# Mutations in a minibinder against a nuclear transport factor 2 family protein

The target was a nuclear transport factor 2 family protein from Verrucomicrobiales.

Target sequence: MALHCPDSLSSIAVFFSEISSPKLDVLGDVYSPSIKFRDPINEASGLSQLREVYARLLEQLQDVKIVVEDAQGDETSGFLLWRMTYTFREALHEIRGTSHLKFAADGRVSRQNDYWDASWPVYGRVPLLGWVMRKVEGLIKVKHS

Starting binder sequence: MTIKELALNYLERQLRRAAEDGEDREFEQNFYDEDGKQLTFDFEYSSDDPDNAERILERFRRFLEEN

Predicted structure:
Amino acid sequence: MALHCPDSLSSIAVFFSEISSPKLDVLGDVYSPSIKFRDPINEASGLSQLREVYARLLEQLQDVKIVVEDAQGDETSGFLLWRMTYTFREALHEIRGTSHLKFAADGRVSRQNDYWDASWPVYGRVPLLGWVMRKVEGLIKVKHS
Amino acid sequence: MTIKELALNYLERQLRRAAEDGEDREFEQNFYDEDGKQLTFDFEYSSDDPDNAERILERFRRFLEEN
């Protein structure tokens, strides 16, 4: 029995999985010109600003790959669960996140809110801060046998 | 929903649009599966052959099953 897959959700999931610099020239195929984008460190309105967010990501990080692990939604909204891997200063990194999406009537994404943990990619670059944060985590982390 | 299910739905829609527009297409679909393996599928669509889209979809479905 075939699953019901909203066309809008399929388009954005494939876009994530194919993320690359050439795809930034055709953002309007997936995103509405009225797109409102937010993640832990960026906000963008409109296709031009969104392109800058993605372009900076692909410029600053090497070998960016987004693996879409799960998706759910309908014709008006959806969620993607994903992980992103990349190389930065010759080390491989991975972050996990989710995207909450709203779709315009024409099926293009009109709102995208990304949620991922910025503490390690951002705060780990400050001397000693990463070590301090790991000590705090050790106090509240549950250990399982 | 899995990325494979979403990719299949996406391909079906692209083929439907090409058929409605009467346009020939060469297309390469790339995506990463749940294990991070890159999957690449190439196809050529011809608007002169109305059964061509169904054959491409069946080939893609088999490709997904094999990978």

All structures and binding outcomes described here were computed, not measured.

## Helix 1 and strand 1 of the binder

The first mutant carried R13M+Q29I. In binder helix 1, Arg13 lay against target Asp7 and hydrogen-bonded to its backbone and to target Ser11; in strand 1, Gln29 grazed target Val14 and Glu18. Predicted binding was much stronger than for the starting design, and the mutant became the baseline. Met13 kept the packing without the hydrogen bonds, Ile29 stayed peripheral, and binder Asn30 gained packing against target Glu18. Methionine may have been cheaper to bury than a charged arginine, or β-branched isoleucine may have steadied the strand.

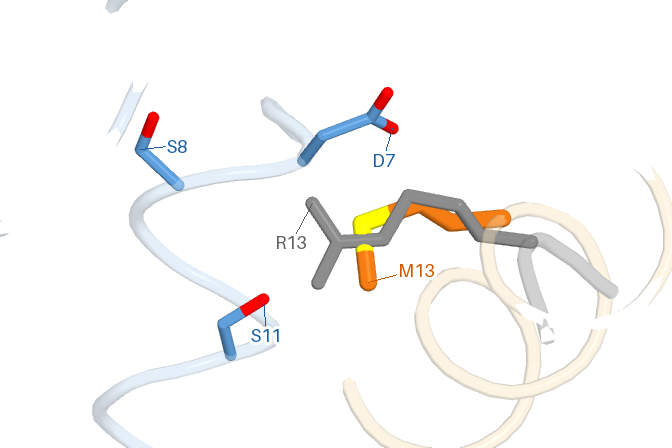
R13M beside target Asp7, Ser8 and Ser11, with the old side chain in gray, the new one in orange and target residues in blue. Only one of the repeated predictions is pictured each time, with dashes for its possible hydrogen bonds; the text counts only contacts that most of the models share.

M1H+L6R+E34Q altered three contacting residues. Binder Met1 packed against target Cys5, Pro6, Leu9, Ala71 and Gln72, with backbone hydrogen bonds to Asp70 and Ala71. Leu6 in helix 1 touched target Cys5, Leu9, Ser10 and Ala13, and the loop backbone at Glu34 bonded to target Arg83. The mutant came out far behind in the prediction. No reliable pose emerged, plausibly because a largely nonpolar patch had been offered polar and charged side chains.

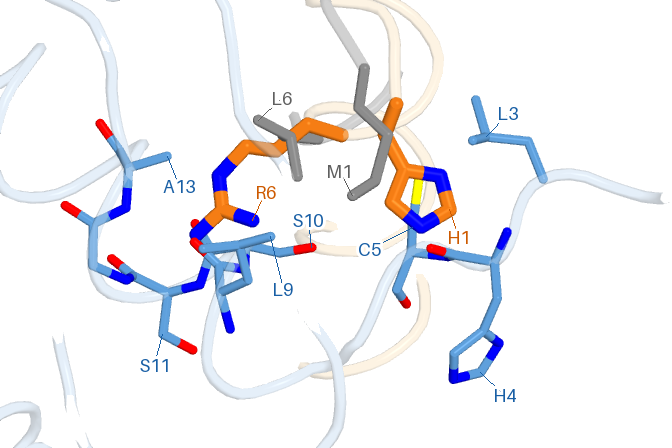
L6R and M1H, overlaid on the baseline pose, near target Cys5, Leu9, Ser10 and Ala13.

I3F+N9Q+M13Y enlarged three side chains of helix 1. Ile3 touched target Ala13 and Val68, Met13 touched target Asp7, and Asn9 hydrogen-bonded to target Asp7, Ser10 and the Cys5 backbone. By the model, this mutant was much less likely to bind. Its placement was uncertain; the rings may have crowded the interface, or the longer glutamine may have misaligned the hydrogen bonds.

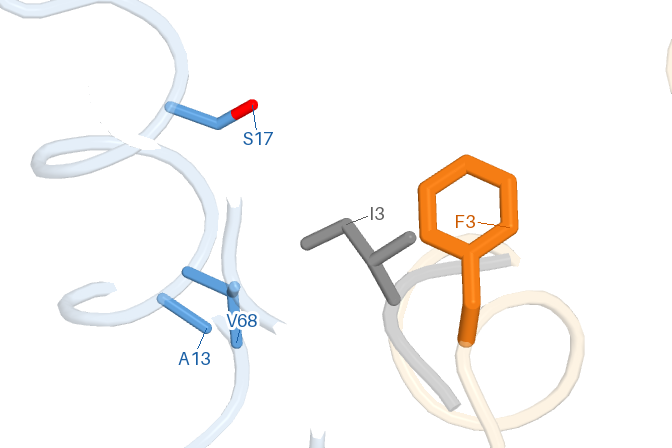
I3F, overlaid on the baseline pose, with target Ala13, Ser17 and Val68.

In E12H+Y32P+F63Y, the helical residues Glu12 and Phe63 had no lasting target contact, whereas Tyr32 in strand 1 rested on target Lys65 and made a backbone hydrogen bond to target Ser17. The mutant outperformed the baseline in silico, and all three mutations were kept. Pro32 lost that bond but packed against target Ser17, Lys65 and Val67. Binder Ile29 and Phe31 now met target Val14 and Ser17, respectively, and the backbone of binder Gly36 bonded to target Lys65. Proline's rigid ring may have seated this segment more closely, although its effect was not isolated.

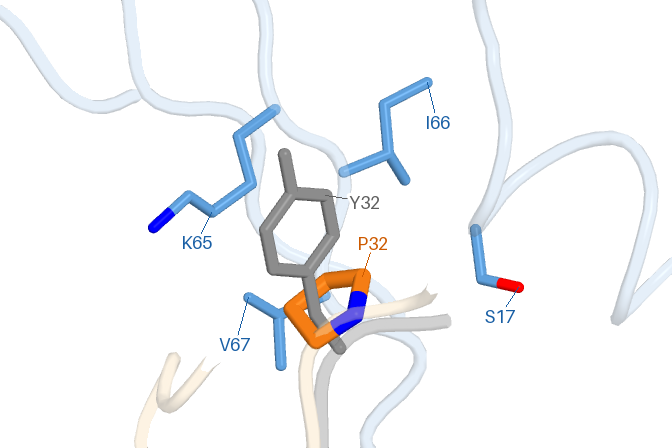
Y32P with target Ser17, Lys65, Ile66 and Val67.

N9F+P32A+Q38F replaced that proline, the hydrogen-bonding Asn9, and Gln38 of strand 2, which only brushed target Lys65. Predicted binding was far weaker, and the model settled on no dependable pose. A phenyl ring cannot reproduce asparagine's bonds to target Cys5, Asp7 and Ser10, making N9F a likely contributor.

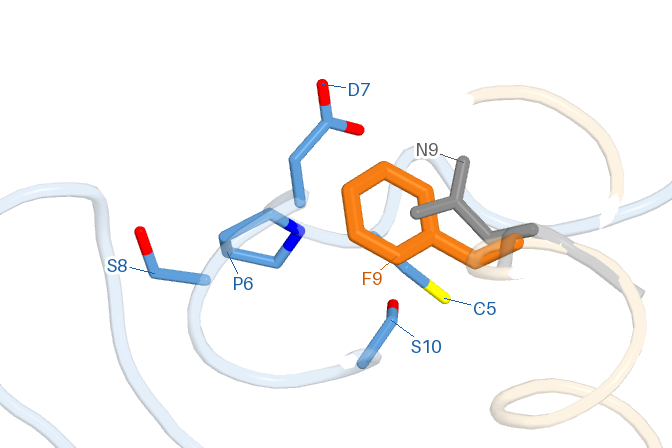
N9F, overlaid on the baseline pose, near target Cys5, Asp7 and Ser10.

## The binder's N terminus, strands and supporting scaffold

M1Y+P32Y+D35N changed Met1, between target Pro6, Leu9 and Ala71; Pro32, on target Ser17, Lys65 and Val67; and loop residue Asp35, which grazed target Arg83. The mutant came out about level in the prediction and was not adopted. Tyr1 kept most of methionine's contacts but lost target Asp70 and Gln72. Tyr32 regained its backbone bond to target Ser17 as packing along strand 1 thinned. Either the mutations offset one another or proline mattered less than its contacts suggested.

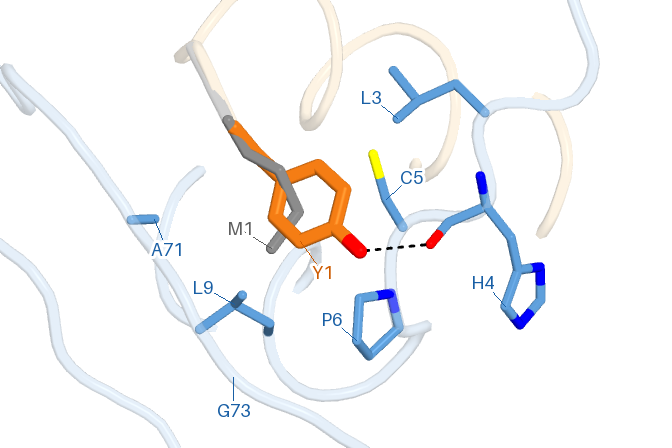
M1Y with target Cys5, Pro6, Leu9 and Ala71.

E23V+Y45F removed polar groups from a binder loop and strand 2, at sites without persistent target contact. Predicted binding was essentially unchanged, and the baseline was retained. Neither new side chain engaged the target.

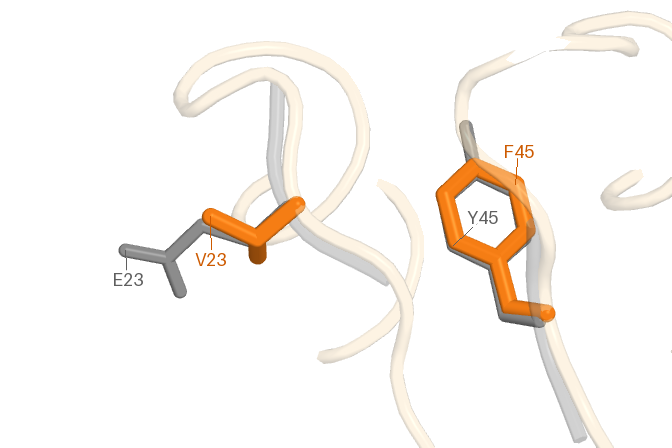
E23V and Y45F, with no target residue close enough to draw.

E28S+R61A shortened Glu28 of strand 1, which lightly touched target Glu18, and Arg61 of helix 2, which lay off the interface. This mutant underperformed in silico. Ser28 still brushed target Glu18, while binder Ile29 lost its packing on target Val14. That same loss had accompanied the level result of M1Y+P32Y+D35N, so the contacts did not readily explain the decline.

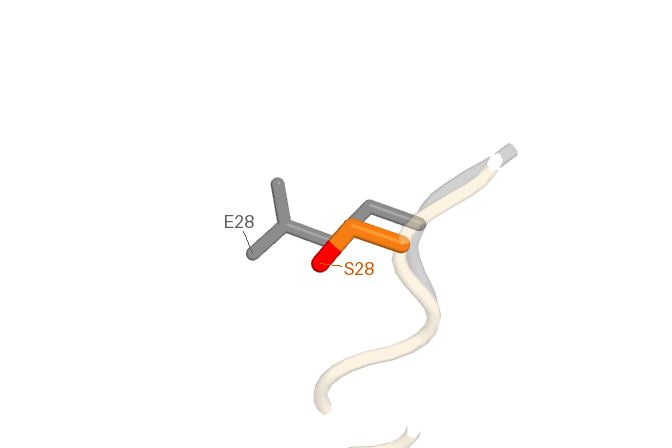
E28S, with no target residue within drawing range.

F31V+F43A+F60Y replaced three binder phenylalanines. Phe31 in strand 1 lay against target Ser17, while Phe43 in strand 2 and Phe60 in helix 2 had no consistent target partner. The mutant came out ahead in the prediction and became the baseline. Val31 contacted both Val14 and Ser17 of the target, although binder Ile29 no longer packed on that valine. A compact, strand-favoring side chain may have fitted better against the target helix, but the two scaffold mutations could also have contributed.

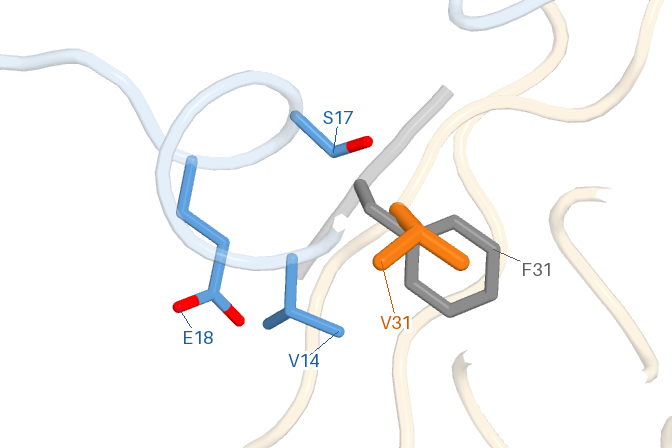
F31V with target Val14, Ser17 and Glu18.

R25A+T40S+N52D affected strand 1, strand 2 and helix 2, in each case outside the interface. By the model, the mutant was about as likely to bind as the baseline, which stayed in place. The replacements formed no stable target contacts, which may explain why a more negative net charge mattered little.

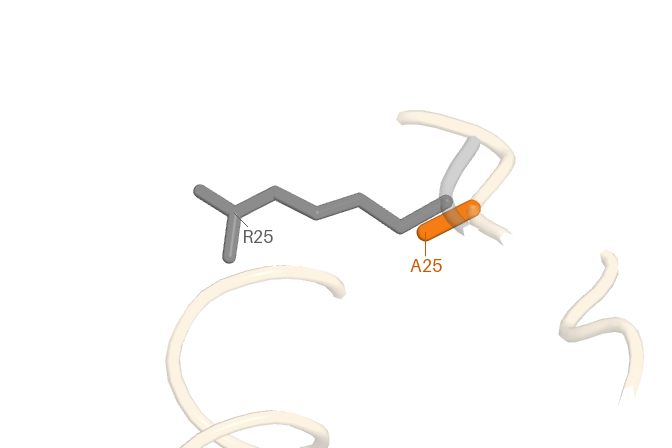
R25A, with no target residue near enough to show.

E28S+S46D+D51G again shortened Glu28, at the margin of target Glu18, this time alongside two noncontacting residues in a loop and helix 2. Performance in silico was similar to the baseline's, and the mutations were not kept. Ser28 remained marginal. Serine thus seemed tolerable here, suggesting that the earlier decline involved R61A or depended on the surrounding sequence.

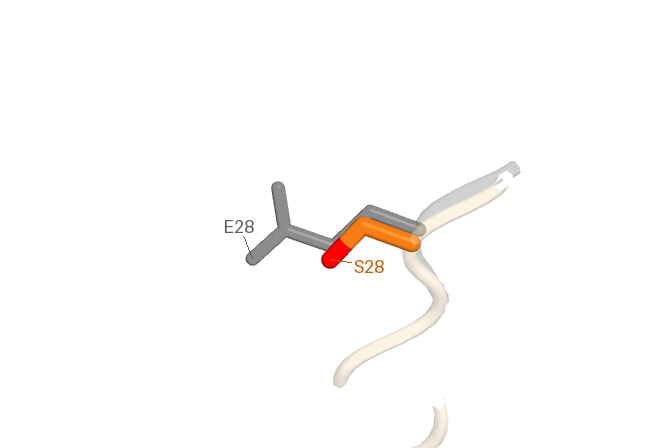
E28S in close-up, with no target residue in range.

D51G+E54D altered two acidic residues of helix 2, neither in regular contact with the target. The prediction hardly moved, and the baseline stood. Both positions stayed off the interface, and any helix stability lost to glycine was not apparent in the outcome.

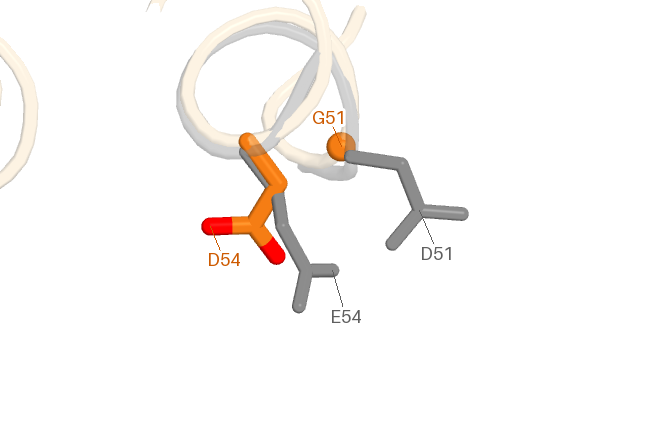
D51G and E54D, with no target residue close enough to appear.

## The binder face along the target helix, and its periphery

L6A+N9W+Y10N reshaped the middle of helix 1. Leu6 packed against target Cys5, Leu9, Ser10 and Ala13; Asn9 bonded to target Cys5, Asp7 and Ser10; and Tyr10 covered target Ser10, Ser11 and Val14. The mutant underperformed by a wide margin in silico and could not be placed reliably. Shrinking two packing residues while exchanging a small amide for a bulky indole probably spoiled the fit between the helices.

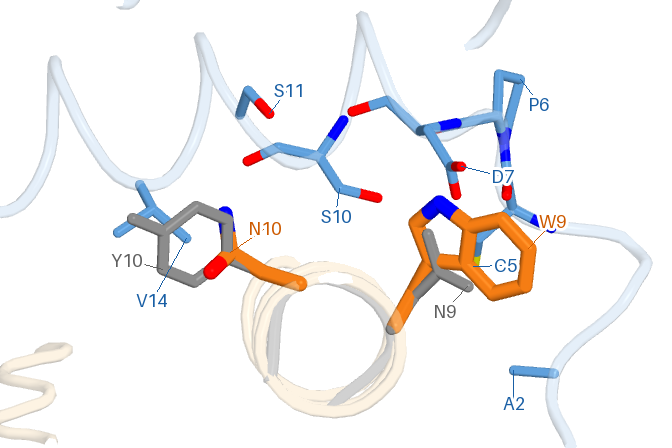
N9W and Y10N, overlaid on the baseline pose, with target Cys5, Asp7, Ser10, Ser11 and Val14.

M13A+R16Y+V31R changed two helix 1 partners of target Asp7: Met13, which leaned on it, and Arg16, which formed a salt bridge with it. Binder Val31 sat against target Val14 and Ser17. Binding was much less likely by the model, which gave no well-defined complex. Loss of the charge pair, reduced packing and a long charged side chain beside target Val14 were all plausible causes.

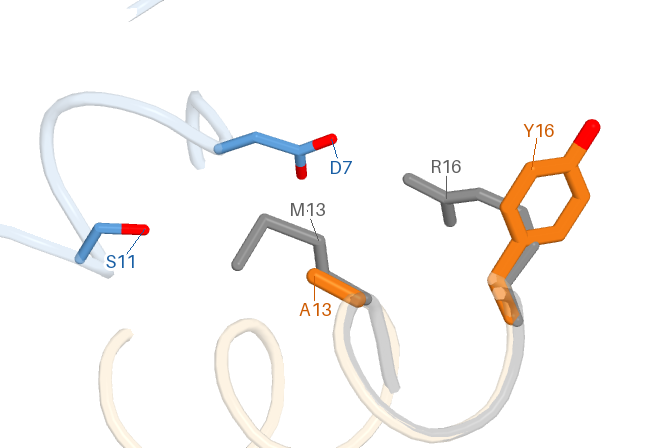
R16Y and M13A, overlaid on the baseline pose, near target Asp7 and Ser11.

N9S+N30T+V31F replaced Asn9, the partner of target Cys5, Asp7 and Ser10; Asn30, whose backbone bonded to target Glu18; and Val31, on target Val14 and Ser17. The mutant fell far behind in the prediction, with no trustworthy pose. Earlier baselines had accommodated Phe31, so that reversion alone seemed insufficient. Serine may have been too short to bridge the partners of Asn9, although an effect of N30T could not be excluded.

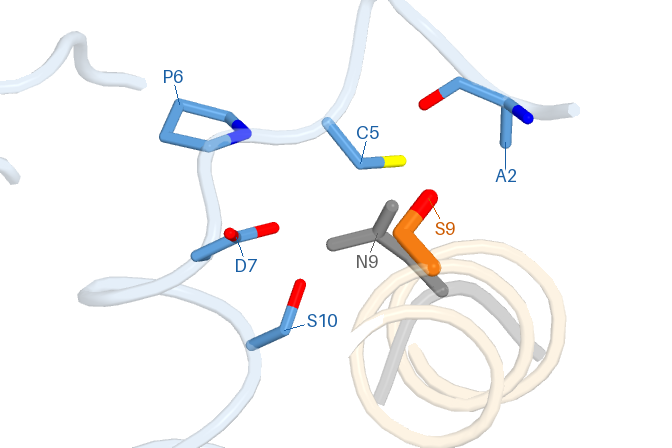
N9S, overlaid on the baseline pose, with target Cys5, Pro6, Asp7 and Ser10.

I3L+L6Y+G36V involved Ile3, on target Ala13 and Val68; Leu6, in the patch around target Leu9; and Gly36 of strand 2, whose backbone bonded to target Lys65. Predicted binding weakened sharply, leaving the binder's position unresolved. Tyrosine may have been too large for the leucine site, and valine may have resisted a backbone conformation open to glycine.

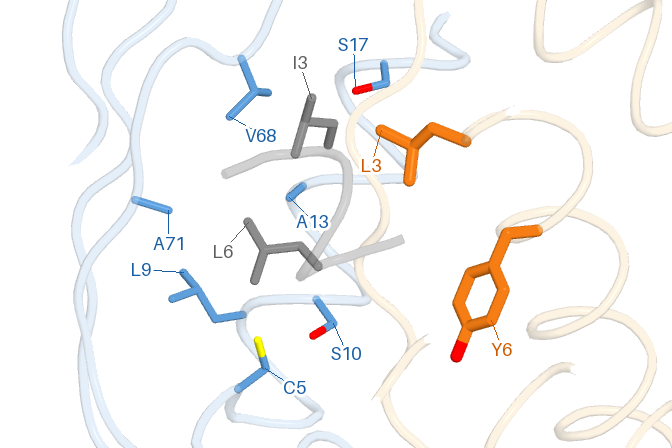
L6Y and I3L, overlaid on the baseline pose, with target Leu9, Ser10, Ala13 and Val68.

E23V+T40S paired a loop mutation with one in strand 2, both at sites outside the contact surface. The mutant roughly matched the baseline in silico and was not carried forward. Neither residue acquired a target partner, in keeping with the earlier mutants containing these mutations.

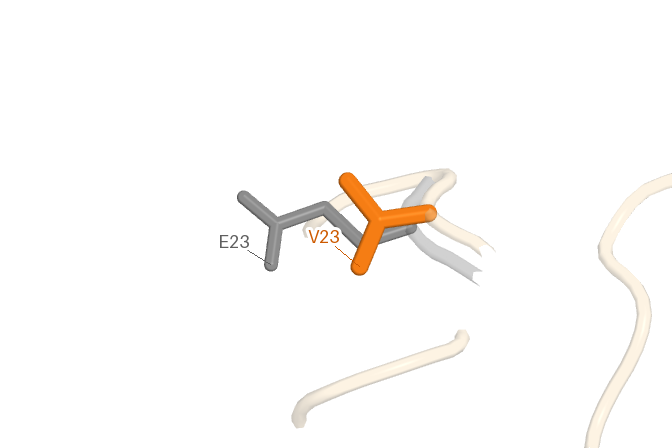
E23V, with no target residue near enough to be drawn.

## The binder's N terminus and the start of helix 1

M1L+E5S+L6S changed Met1 and Leu6, which shared target Cys5 and Leu9 as packing partners, and Glu5, which skimmed target Cys5. The model rated this mutant far less likely to bind and found no convincing pose. A small polar serine probably could not replace leucine's nonpolar surface, and a branched residue at binder position 1 may have fitted less well than flexible methionine.

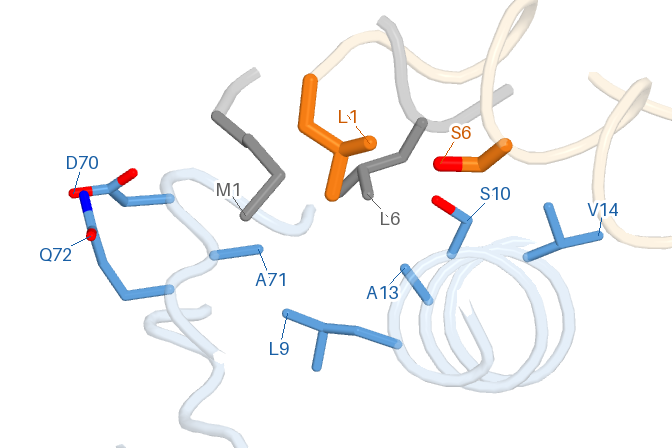
M1L and L6S with target Leu9, Ser10, Ala13, Asp70, Ala71 and Gln72.

M1I+L6S+P32I altered the same two packing residues together with Pro32, which lay on target Ser17, Lys65 and Val67. Predicted binding was much weaker. Ile1 kept the backbone hydrogen bonds but lost target Pro6, Leu9 and Gln72, and Ser6 touched only target Ser10. Ile32 packed only on target Lys65, with a backbone bond to target Ser17. Binder Ile3 gained contact with that serine, but Tyr10 lost target Ser10 and Gly36 lost its bond to target Lys65. The pattern suggested that backbone bonding could not make up for diminished side-chain packing.

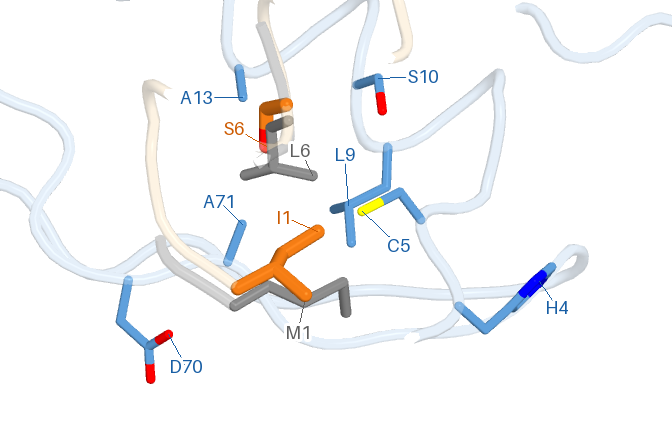
M1I and L6S with target Cys5, Leu9, Ser10, Ala13 and Ala71.

## The interface as a whole

The best design combined R13M+Q29I, E12H+Y32P+F63Y and F31V+F43A+F60Y. It came out far ahead of the starting design in the prediction, with a confidently modelled interface.

Final binder sequence: MTIKELALNYLHMQLRRAAEDGEDREFEINVPDEDGKQLTFDAEYSSDDPDNAERILERYRRYLEEN

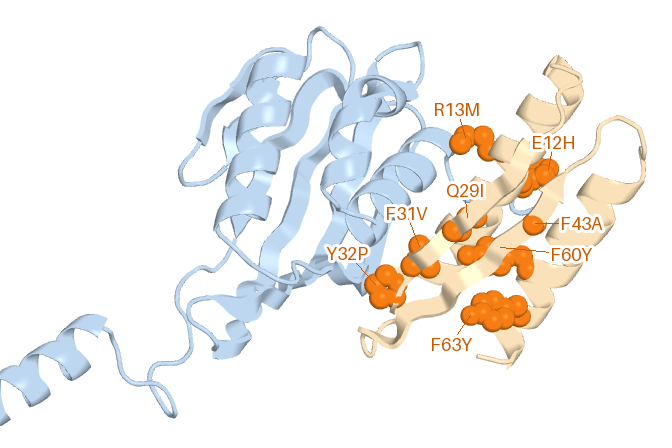
The final complex, with the target in pale blue, the binder in pale orange and side chains that differ from the start as orange spheres.

The predictions favored aliphatic side chains at binder Met1, Ile3 and Leu6, covering the patch around target Cys5, Leu9, Ala13, Val68 and Ala71. Position 1 also accepted tyrosine in one combination. Further along helix 1, they favored a short amide at Asn9 to bond with target Cys5, Asp7 and Ser10, an aromatic Tyr10 over target Val14, and an uncharged Met13 and positive Arg16 beside target Asp7.

In the binder's strands, the preferred design placed compact Val31 and Pro32 against target Val14, Ser17, Lys65 and Val67, although tyrosine remained viable at position 32. The backbones of binder Asn30, Glu34 and Gly36 bonded to target Glu18, Arg83 and Lys65, respectively.

The predictions argued most consistently against replacing binder Leu6 with a smaller, aromatic or charged residue, or Asn9 with a shorter, longer or aromatic one. Every such mutant fell far behind, as did the one that removed the Arg16 salt bridge, though each carried other mutations too. Mutants confined to positions away from the target left predicted binding about the same.